Q: What surface of the ribosomal protein bL27 does this antibody Fv cover?

Target: MAHKKGQGASRNGRDSESKRLGLKVGAGQRVSTGSILVRQRGTKWHPAVNVGRGKDDTLFALVDGIVVMKKTDRTYVSVIPQA

Starting Fv: VH: QVQLQESGPGLVKPSETLSLTCTVSGGSISSGYYLWGWIRQPPGKGLEWIGSIFSSGITYYNPSLKSRVTISVDTSKNQFSLKMNSMTAADTAVYYCARPGEGIDDSGIRITLSGFAYWGQGTLVTVSS VL: QSALTQPPSVSGAPGQRVAISCTGSSANIGAFNDVHWYQQLPRTAPKLLIYGSDERPSGVPDRFSGSQSGTSASLVITGLQPEDEADYFCQSLDSSLKAWVFGTGTKVTVL

This is the structural model for those sequences.
């Protein structure tokens, strides 16, 4: 892909849209209560232990803790309480 | 089914310390990753979350009460407890212990259903001189 | 301490529809998009009625439904029955306080 149409500029004024979707944390990352873990359209990531799901399928931490992910036929996100 | 039951004194004098215990049966406090909660309700009024505890002893408190509340767990007795210092008439309430709901999804993964699904019967604590 | 705001009371005749509003803020309902609802019959412990804004636990009739938009949520009871006369509380997590917050409560009266 040779051409670059302003890749140095903000993403065409649409940066907030692209940056608002997707995984916001990694496995092993410490999060606080209320942290958004995933913004998604649909259920690419699924809530498991101590993770809540909003109507738009946003996943958020219910407690302070460490992010744990388990992949089976789908990916589950949990938060495990840690001191 | 998991069952919870509160026990402790129903009458506490002003400035004294309330101590309550929640006994869990039909399940183990050590199993799963639940935050076991204390919630209170003044007569005729709404609900107030006091705090929660994980089986490892990690606690979470309502900031408005944190300075005078201690929650502890004894996994060998399958119990968790509430201690609240400096009681006043405003602390007269029914005190509940509770646990979040759980489920197993289509893939056999344990999940938190959110919300408090299991409640004790409640115990009235009156603060009176 | 912040609470979610609910009307103090609503009423309806048997078979009718009632709706209970739950108004919060960007720190709670607006931040998490989840609201839980509890039914409390007189002199009993609260019962989880709706979780995750619109999910019903096993055993809760489908005449109870929840929804959420923006910083507010709603519980709707259709086909109102005499046994639905109770207090109803909403609940959400407040990320600023790092605390569960409950609504002020709504008494449903069946006429």
């Amino acid at each position: 892909m040779a051409h670059k149409k302003g890749q140095g500029a903000s993403r065409n004024g649409r940066d907030s849209e692209s940056k608002r979707l997707g995984l916001k944390v990694g496995a092993g990352q410490r999060v606080s209560t209320g942290s958004i873990l995933v913004r998604q359209r649909g259920t690419k990531w699924h809530p498991a232990v101590n993770v809540g799901r909003g109507k738009d399928d946003t996943l958020f931490a219910l407690v302070d803790g460490i992010v744990v992910m388990k992949k089976t036929d789908r990916t589950y996100v949990s938060v495990i309480p840690q001191a | 089914q998991v069952q919870l039951q509160e026990s402790g004194p129903g009458l506490v004098k002003p400035s004294e310390t309330l101590s309550l215990t929640c006994t869990v049966s039909g399940g183990s406090i050590s199993s799963g990753y639940y935050l076991w909660g204390w919630i209170r309700q003044p007569p005729g009024k709404g609900l107030e979350w006091i705090g929660s505890i994980f089986s490892s002893g990690i606690t979470y408190y309502n900031p408005s009460l944190k300075s005078r509340v201690t929650i502890s767990v004894d996994t060998s007795k399958n119990q968790f407890s509430l201690k609240m210092n400096s009681m006043t008439a405003a602390d007269t309430a029914v005190y509940y212990c509770a646990r979040p709901g759980e489920g197993i999804d289509d893939s056999g993964i344990r999940i938190t259903l959110s919300g408090f699904a299991y409640w004790g019967q409640g115990t009235l604590v009156t603060v009176s001189s | 301490q912040s609470a979610l705001t609910q009307p103090p009371s609503v009423s309806g005749a048997p078979g009718q529809r009632v709706a209970i509003s739950c108004t919060g803020s960007s720190a709670n309902i607006g931040a998490f998009n989840d609201v839980h609802w509890y039914q409390q019959l007189p002199r009993t412990a609260p019962k989880l009625l709706i979780y995750g804004s619109d999910e019903r636990p096993s055993g809760v009739p489908d005449r109870f439904s929840g929804s959420q938009s923006g910083t507010s949520a709603s519980l709707v009871i259709t086909g109102l029955q005499p046994e639905d006369e109770a207090d109803y509380f909403c609940q959400s997590l407040d990320s600023s306080l790092k605390a569960w917050v409950f609504g002020t409560g709504t008494k449903v009266t069946v006429l």

A: A patch of strands and loops. The heavy chain (HC) covers A48 to N50, V63, D64 and much of K70 to A83; the light chain (LC) meets T33, R53, F60, L62 and D64. Numbering is sequential along each chain, and residues without HC or LC are the target's. All structures and binding outcomes here are computed, not measured.

Q: Could LC N33G+G52E cost the binder some grip?

A: No, the predicted grip tightens greatly, and this mutant becomes the parent sequence. LC G33 only brushes K55, and LC E52 grazes R53. But neighbouring LC F32 gains packing on I36 and T58 and a backbone hydrogen bond with K55. Glycine may let that loop settle, though neither substitution is tested alone.

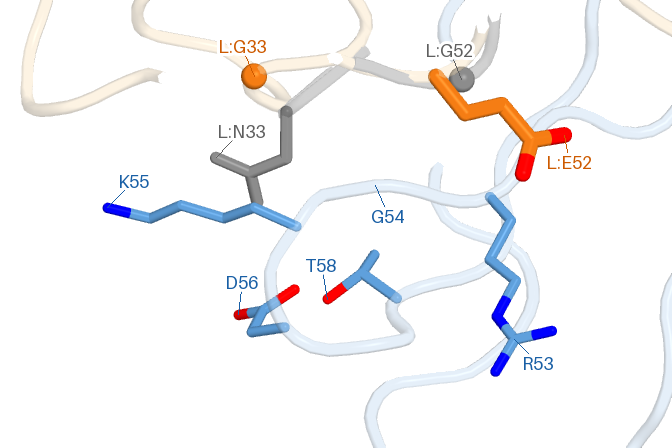
LC N33G+G52E near R53, G54 and K55, with old side chains gray, new ones orange and target residues blue. The close-ups each come from a single predicted structure, whose polar contacts are dashed; the text follows the consensus of the predictions, so the two can differ.

Q: Is HC F54L+LC K98R an upgrade over the parent sequence?

A: No, it's a large predicted downgrade. HC L54 still rests on P81, and LC 98 trades T33 packing for a salt bridge with D64. These contacts don't explain the drop.

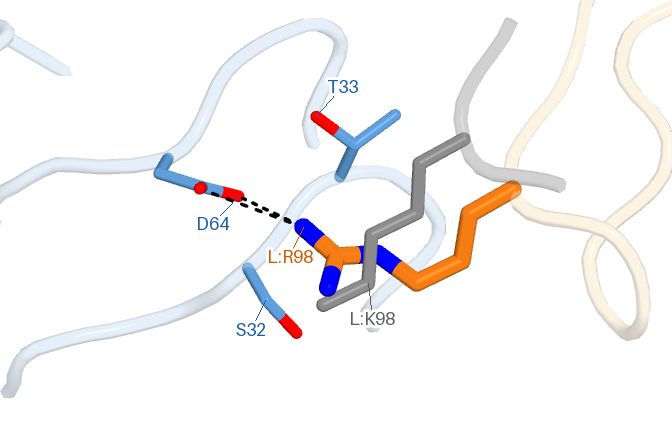
LC K98R near S32, T33 and D64.

Q: Should I expect HC T112V+LC G33Q to leave binding intact?

A: Expect it to be far worse, with no reliable placement on the target. Valine removes the hydroxyl from HC T112, whose backbone bonds with A48, and glutamine may crowd the loop beside K55. Either could be responsible.

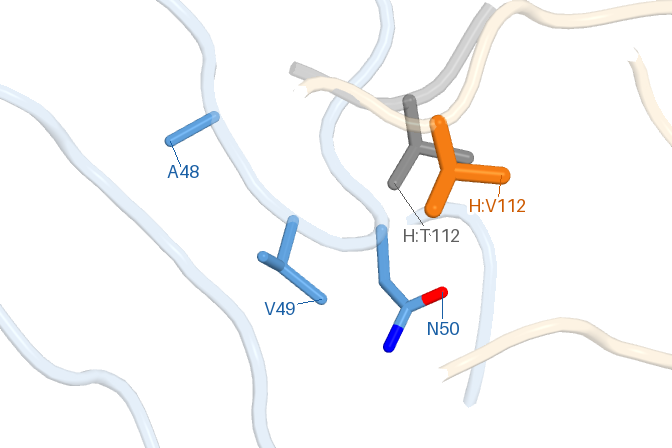
HC T112V near A48, V49 and N50.

Q: Say what LC F32Y+D34S does to the interaction.

A: It tightens the modelled interaction, and both substitutions join the parent sequence. LC Y32 keeps the ring's packing on G34, I36 and F60 and adds a hydrogen bond to the G34 backbone, presumably through its hydroxyl. LC S34 stays against F60 and bonds to the R53 backbone, while LC G33 gains a backbone bond with K55.

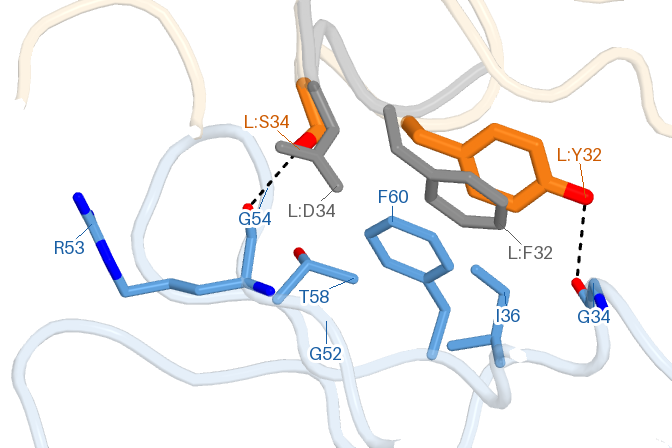
LC F32Y+D34S near G34, I36, R53 and F60.

Q: Could HC I58F+Y60S weaken the hold?

A: No, the predicted hold strengthens, making this the parent sequence. HC 58 leaves P81, Q82 and A83 for D64, which HC 60 releases. HC S56 now bonds to the Q82 backbone and touches A83, and HC L35 reaches P81. The pair may work by letting these neighbours seat better.

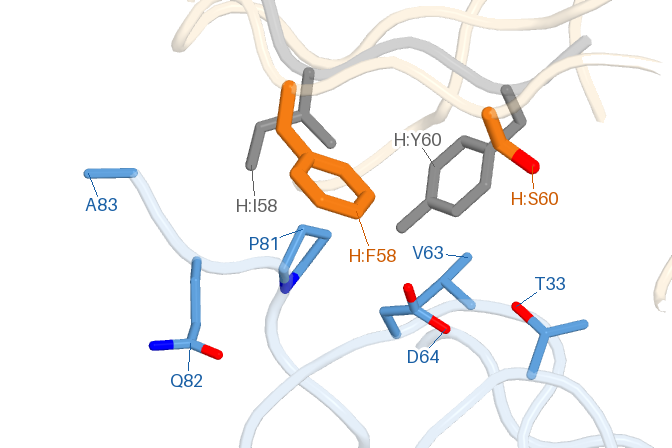
HC I58F+Y60S near D64, P81, Q82 and A83.

Q: Is HC Y33F+LC S34P an upgrade?

A: No, it's a steep predicted downgrade, and no dependable pose emerges. HC Y33, which lies on V49, I80 and P81, loses its hydroxyl. Proline at LC 34 has neither hydroxyl nor backbone NH, so it may break the bond to R53.

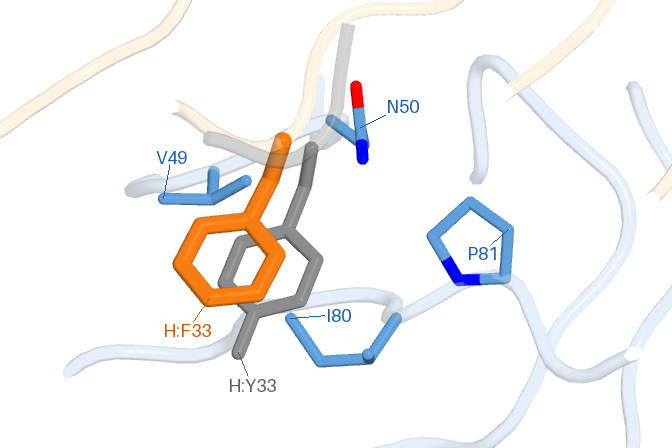
HC Y33F near V49, N50, I80 and P81.

Q: Does HC F58N+I111T change binding?

A: Yes, for the worse, by prediction. HC N58 leaves D64 and merely skims P81 and Q82, while HC T111 loosens contact with A48. Smaller polar side chains probably fill these spots poorly.

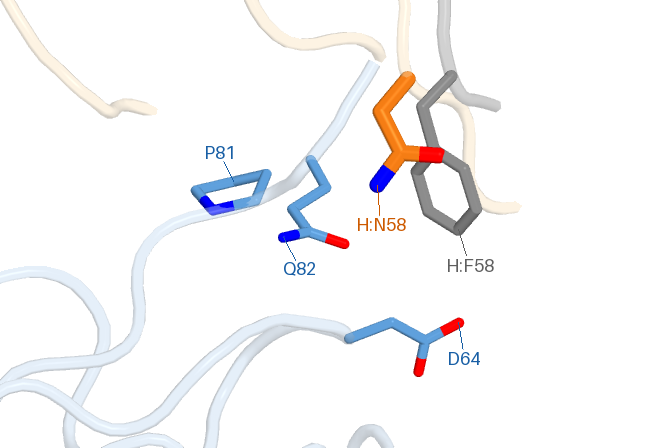
HC F58N near D64, P81 and Q82.

Q: What does HC Y33H+R110L do?

A: It loosens the computed interaction. The smaller HC H33 keeps V49, I80 and the backbone bond to N50 but misses P81, and HC S56 loses its Q82 bond. HC 110 only grazes A48 and V49 either way, so I suspect the ring change.

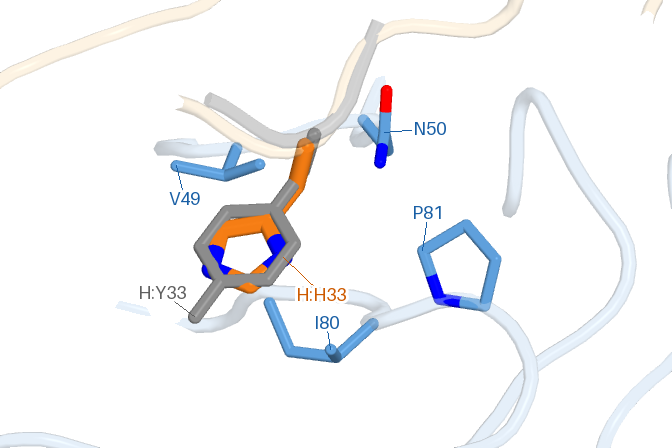
HC Y33H near V49, N50, I80 and P81.

Q: Could HC F58Q+LC K98E cost some grip?

A: No, the predicted grip stays about the same, and the parent sequence stands. HC Q58 replaces ring packing on D64 with hydrogen bonds to the D64 and Q82 backbones, plus contact with P81. LC K98 only skims S32 and T33, so glutamate there has little contact to lose.

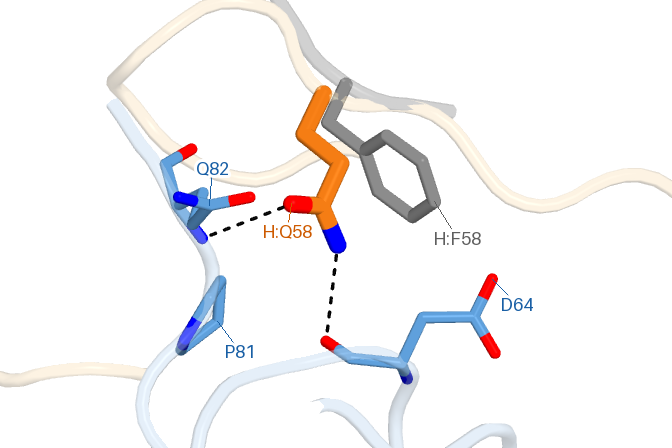
HC F58Q near D64, P81 and Q82.

Q: Is LC Y32T+E52G an improvement?

A: No, it's a large predicted step down, and the binder shifts. LC T32 keeps only F60, losing G34, I36 and K55. LC G52 gives up the salt bridge and backbone bond that glutamate makes with R53 in the parent sequence. Two likely anchors go together.

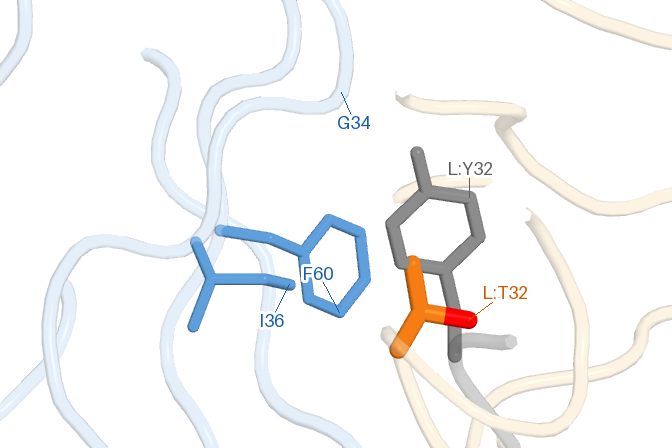
LC Y32T near G34, I36 and F60.

Q: Should I expect HC S114V+LC G33Y to alter binding?

A: Yes, expect it to worsen. HC V114 gains packing on L62, and LC Y33 trades the K55 backbone bond for G34 and F60. But HC Y33 loses I80, P81 and its N50 bond, so the local gains seem to cost contact elsewhere.

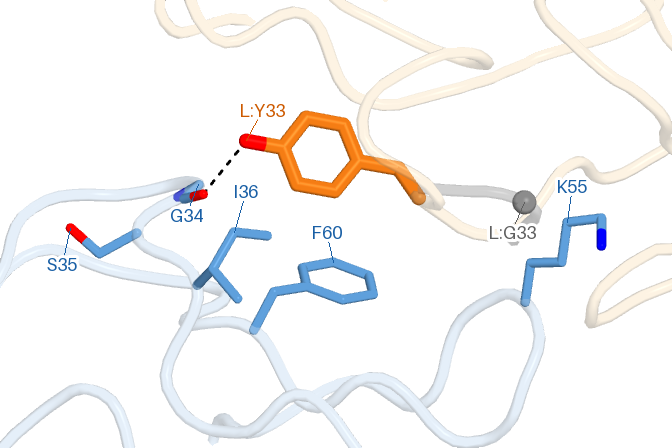
LC G33Y near G34, K55 and F60.

Q: Say what HC F58A+I109M does.

A: It weakens the predicted interaction. HC M109 keeps Y76 and adds A48, while HC A58 exchanges D64 for P81 and Q82. Alanine's short reach may be the cost, though the contacts don't settle it.

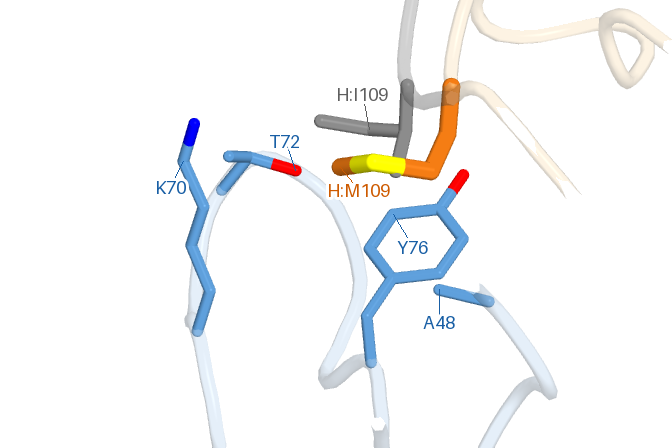
HC I109M near A48, K70, T72 and Y76.

Q: Could HC F58I+LC G33N loosen the grip?

A: Yes, the modelled grip loosens sharply. Both restore starting residues. LC N33 keeps the K55 bond and touches G54, but HC I58 leaves D64 for P81 and Q82. HC Y33 and HC L35 lose P81, and HC S56 its Q82 bond, so isoleucine may displace them.

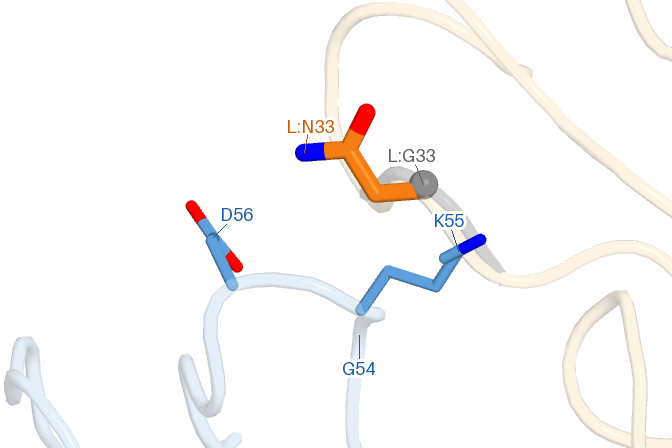
LC G33N near G54, K55 and D56.

Q: Is HC F54L+T112P an upgrade?

A: No, it's a major predicted downgrade, with a shifted pose. HC L54 keeps P81, but HC P112 retains only packing on A48, losing L62 and the hydrogen bonds to A48 and N50. Proline cannot donate such bonds. Still, HC F54L appears in both this and an earlier large loss, so it may share the blame.

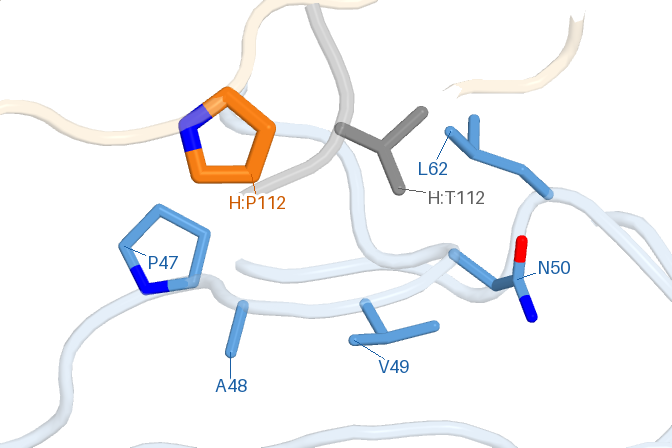
HC T112P near A48, N50 and L62.

Q: Does HC S56V+LC L93K leave binding intact?

A: No, predicted binding is far worse, and the complex cannot be placed with confidence. Valine lacks the hydroxyl that probably bonds HC S56 to Q82, and lysine brings charge where LC L93 nestles against T33 and F60.

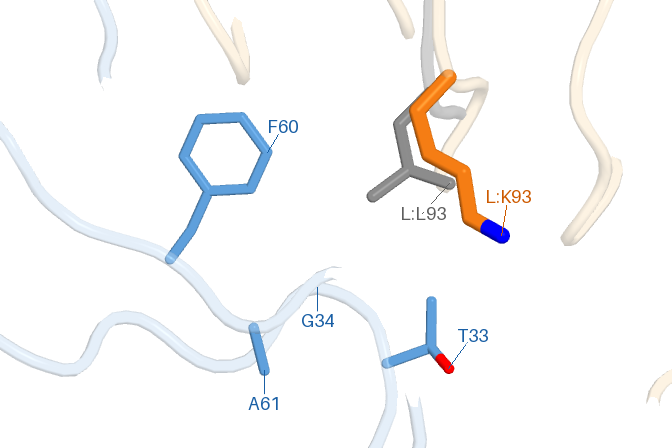
LC L93K near T33, G34 and F60.

Q: What does HC I111K+LC G33A do?

A: It greatly loosens the computed interaction. HC K111 still touches A48, but brings charge to a nonpolar contact. LC A33 loses the K55 backbone bond, and LC S34 slips off F60, suggesting that even a methyl group disturbs this loop.

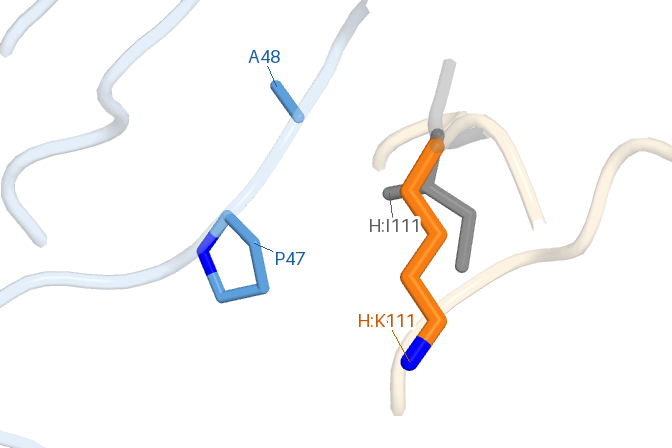
HC I111K near P47 and A48.

Q: Could HC I111F+LC Y32D cost some grip?

A: Yes, the predicted grip is much looser and the pose moves. HC F111 keeps A48, but LC D32 loses the G34 and K55 bonds and only skims I36 and F60. A short, charged side chain probably suits that hydrophobic patch badly.

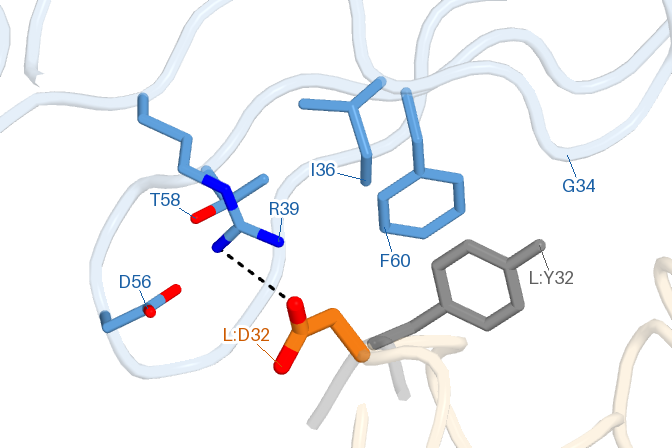
LC Y32D near G34, I36 and F60.

Q: Which design comes out best?

A: The one with HC I58F+Y60S and LC F32Y+N33G+D34S+G52E, predicted to bind far better than the start, with a confidently modelled interface.

Final Fv: VH: QVQLQESGPGLVKPSETLSLTCTVSGGSISSGYYLWGWIRQPPGKGLEWIGSIFSSGFTSYNPSLKSRVTISVDTSKNQFSLKMNSMTAADTAVYYCARPGEGIDDSGIRITLSGFAYWGQGTLVTVSS VL: QSALTQPPSVSGAPGQRVAISCTGSSANIGAYGSVHWYQQLPRTAPKLLIYESDERPSGVPDRFSGSQSGTSASLVITGLQPEDEADYFCQSLDSSLKAWVFGTGTKVTVL

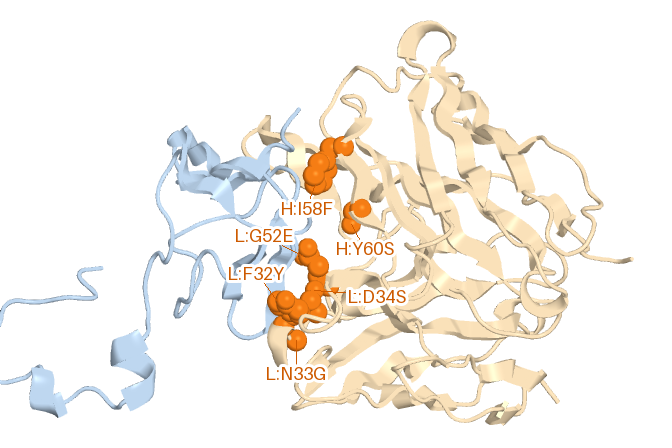
The final complex, with the target pale blue, the binder pale orange and side chains that differ from the start as orange spheres.

Q: What does this target want from a binder?

A: On the LC, the predictions favor tyrosine at 32 over G34, I36 and F60, glycine at 33 beside K55, serine at 34, an acid at 52 for R53, and leucine at 93 against T33 and F60.

On the HC, they favor aromatics at 33 and 54 around P81, serine at 56 for the Q82 backbone, and phenylalanine or glutamine at 58 reaching D64, with serine at 60. They also favor keeping isoleucine at 111 and threonine at 112 along A48 to N50, while HC D105 and HC D106 pair with R74.

They argue against side chains at LC 33, proline at hydrogen-bonding positions, charge on nonpolar contacts, and shrinking the rings. Since substitutions come in pairs, each single-position preference remains an inference.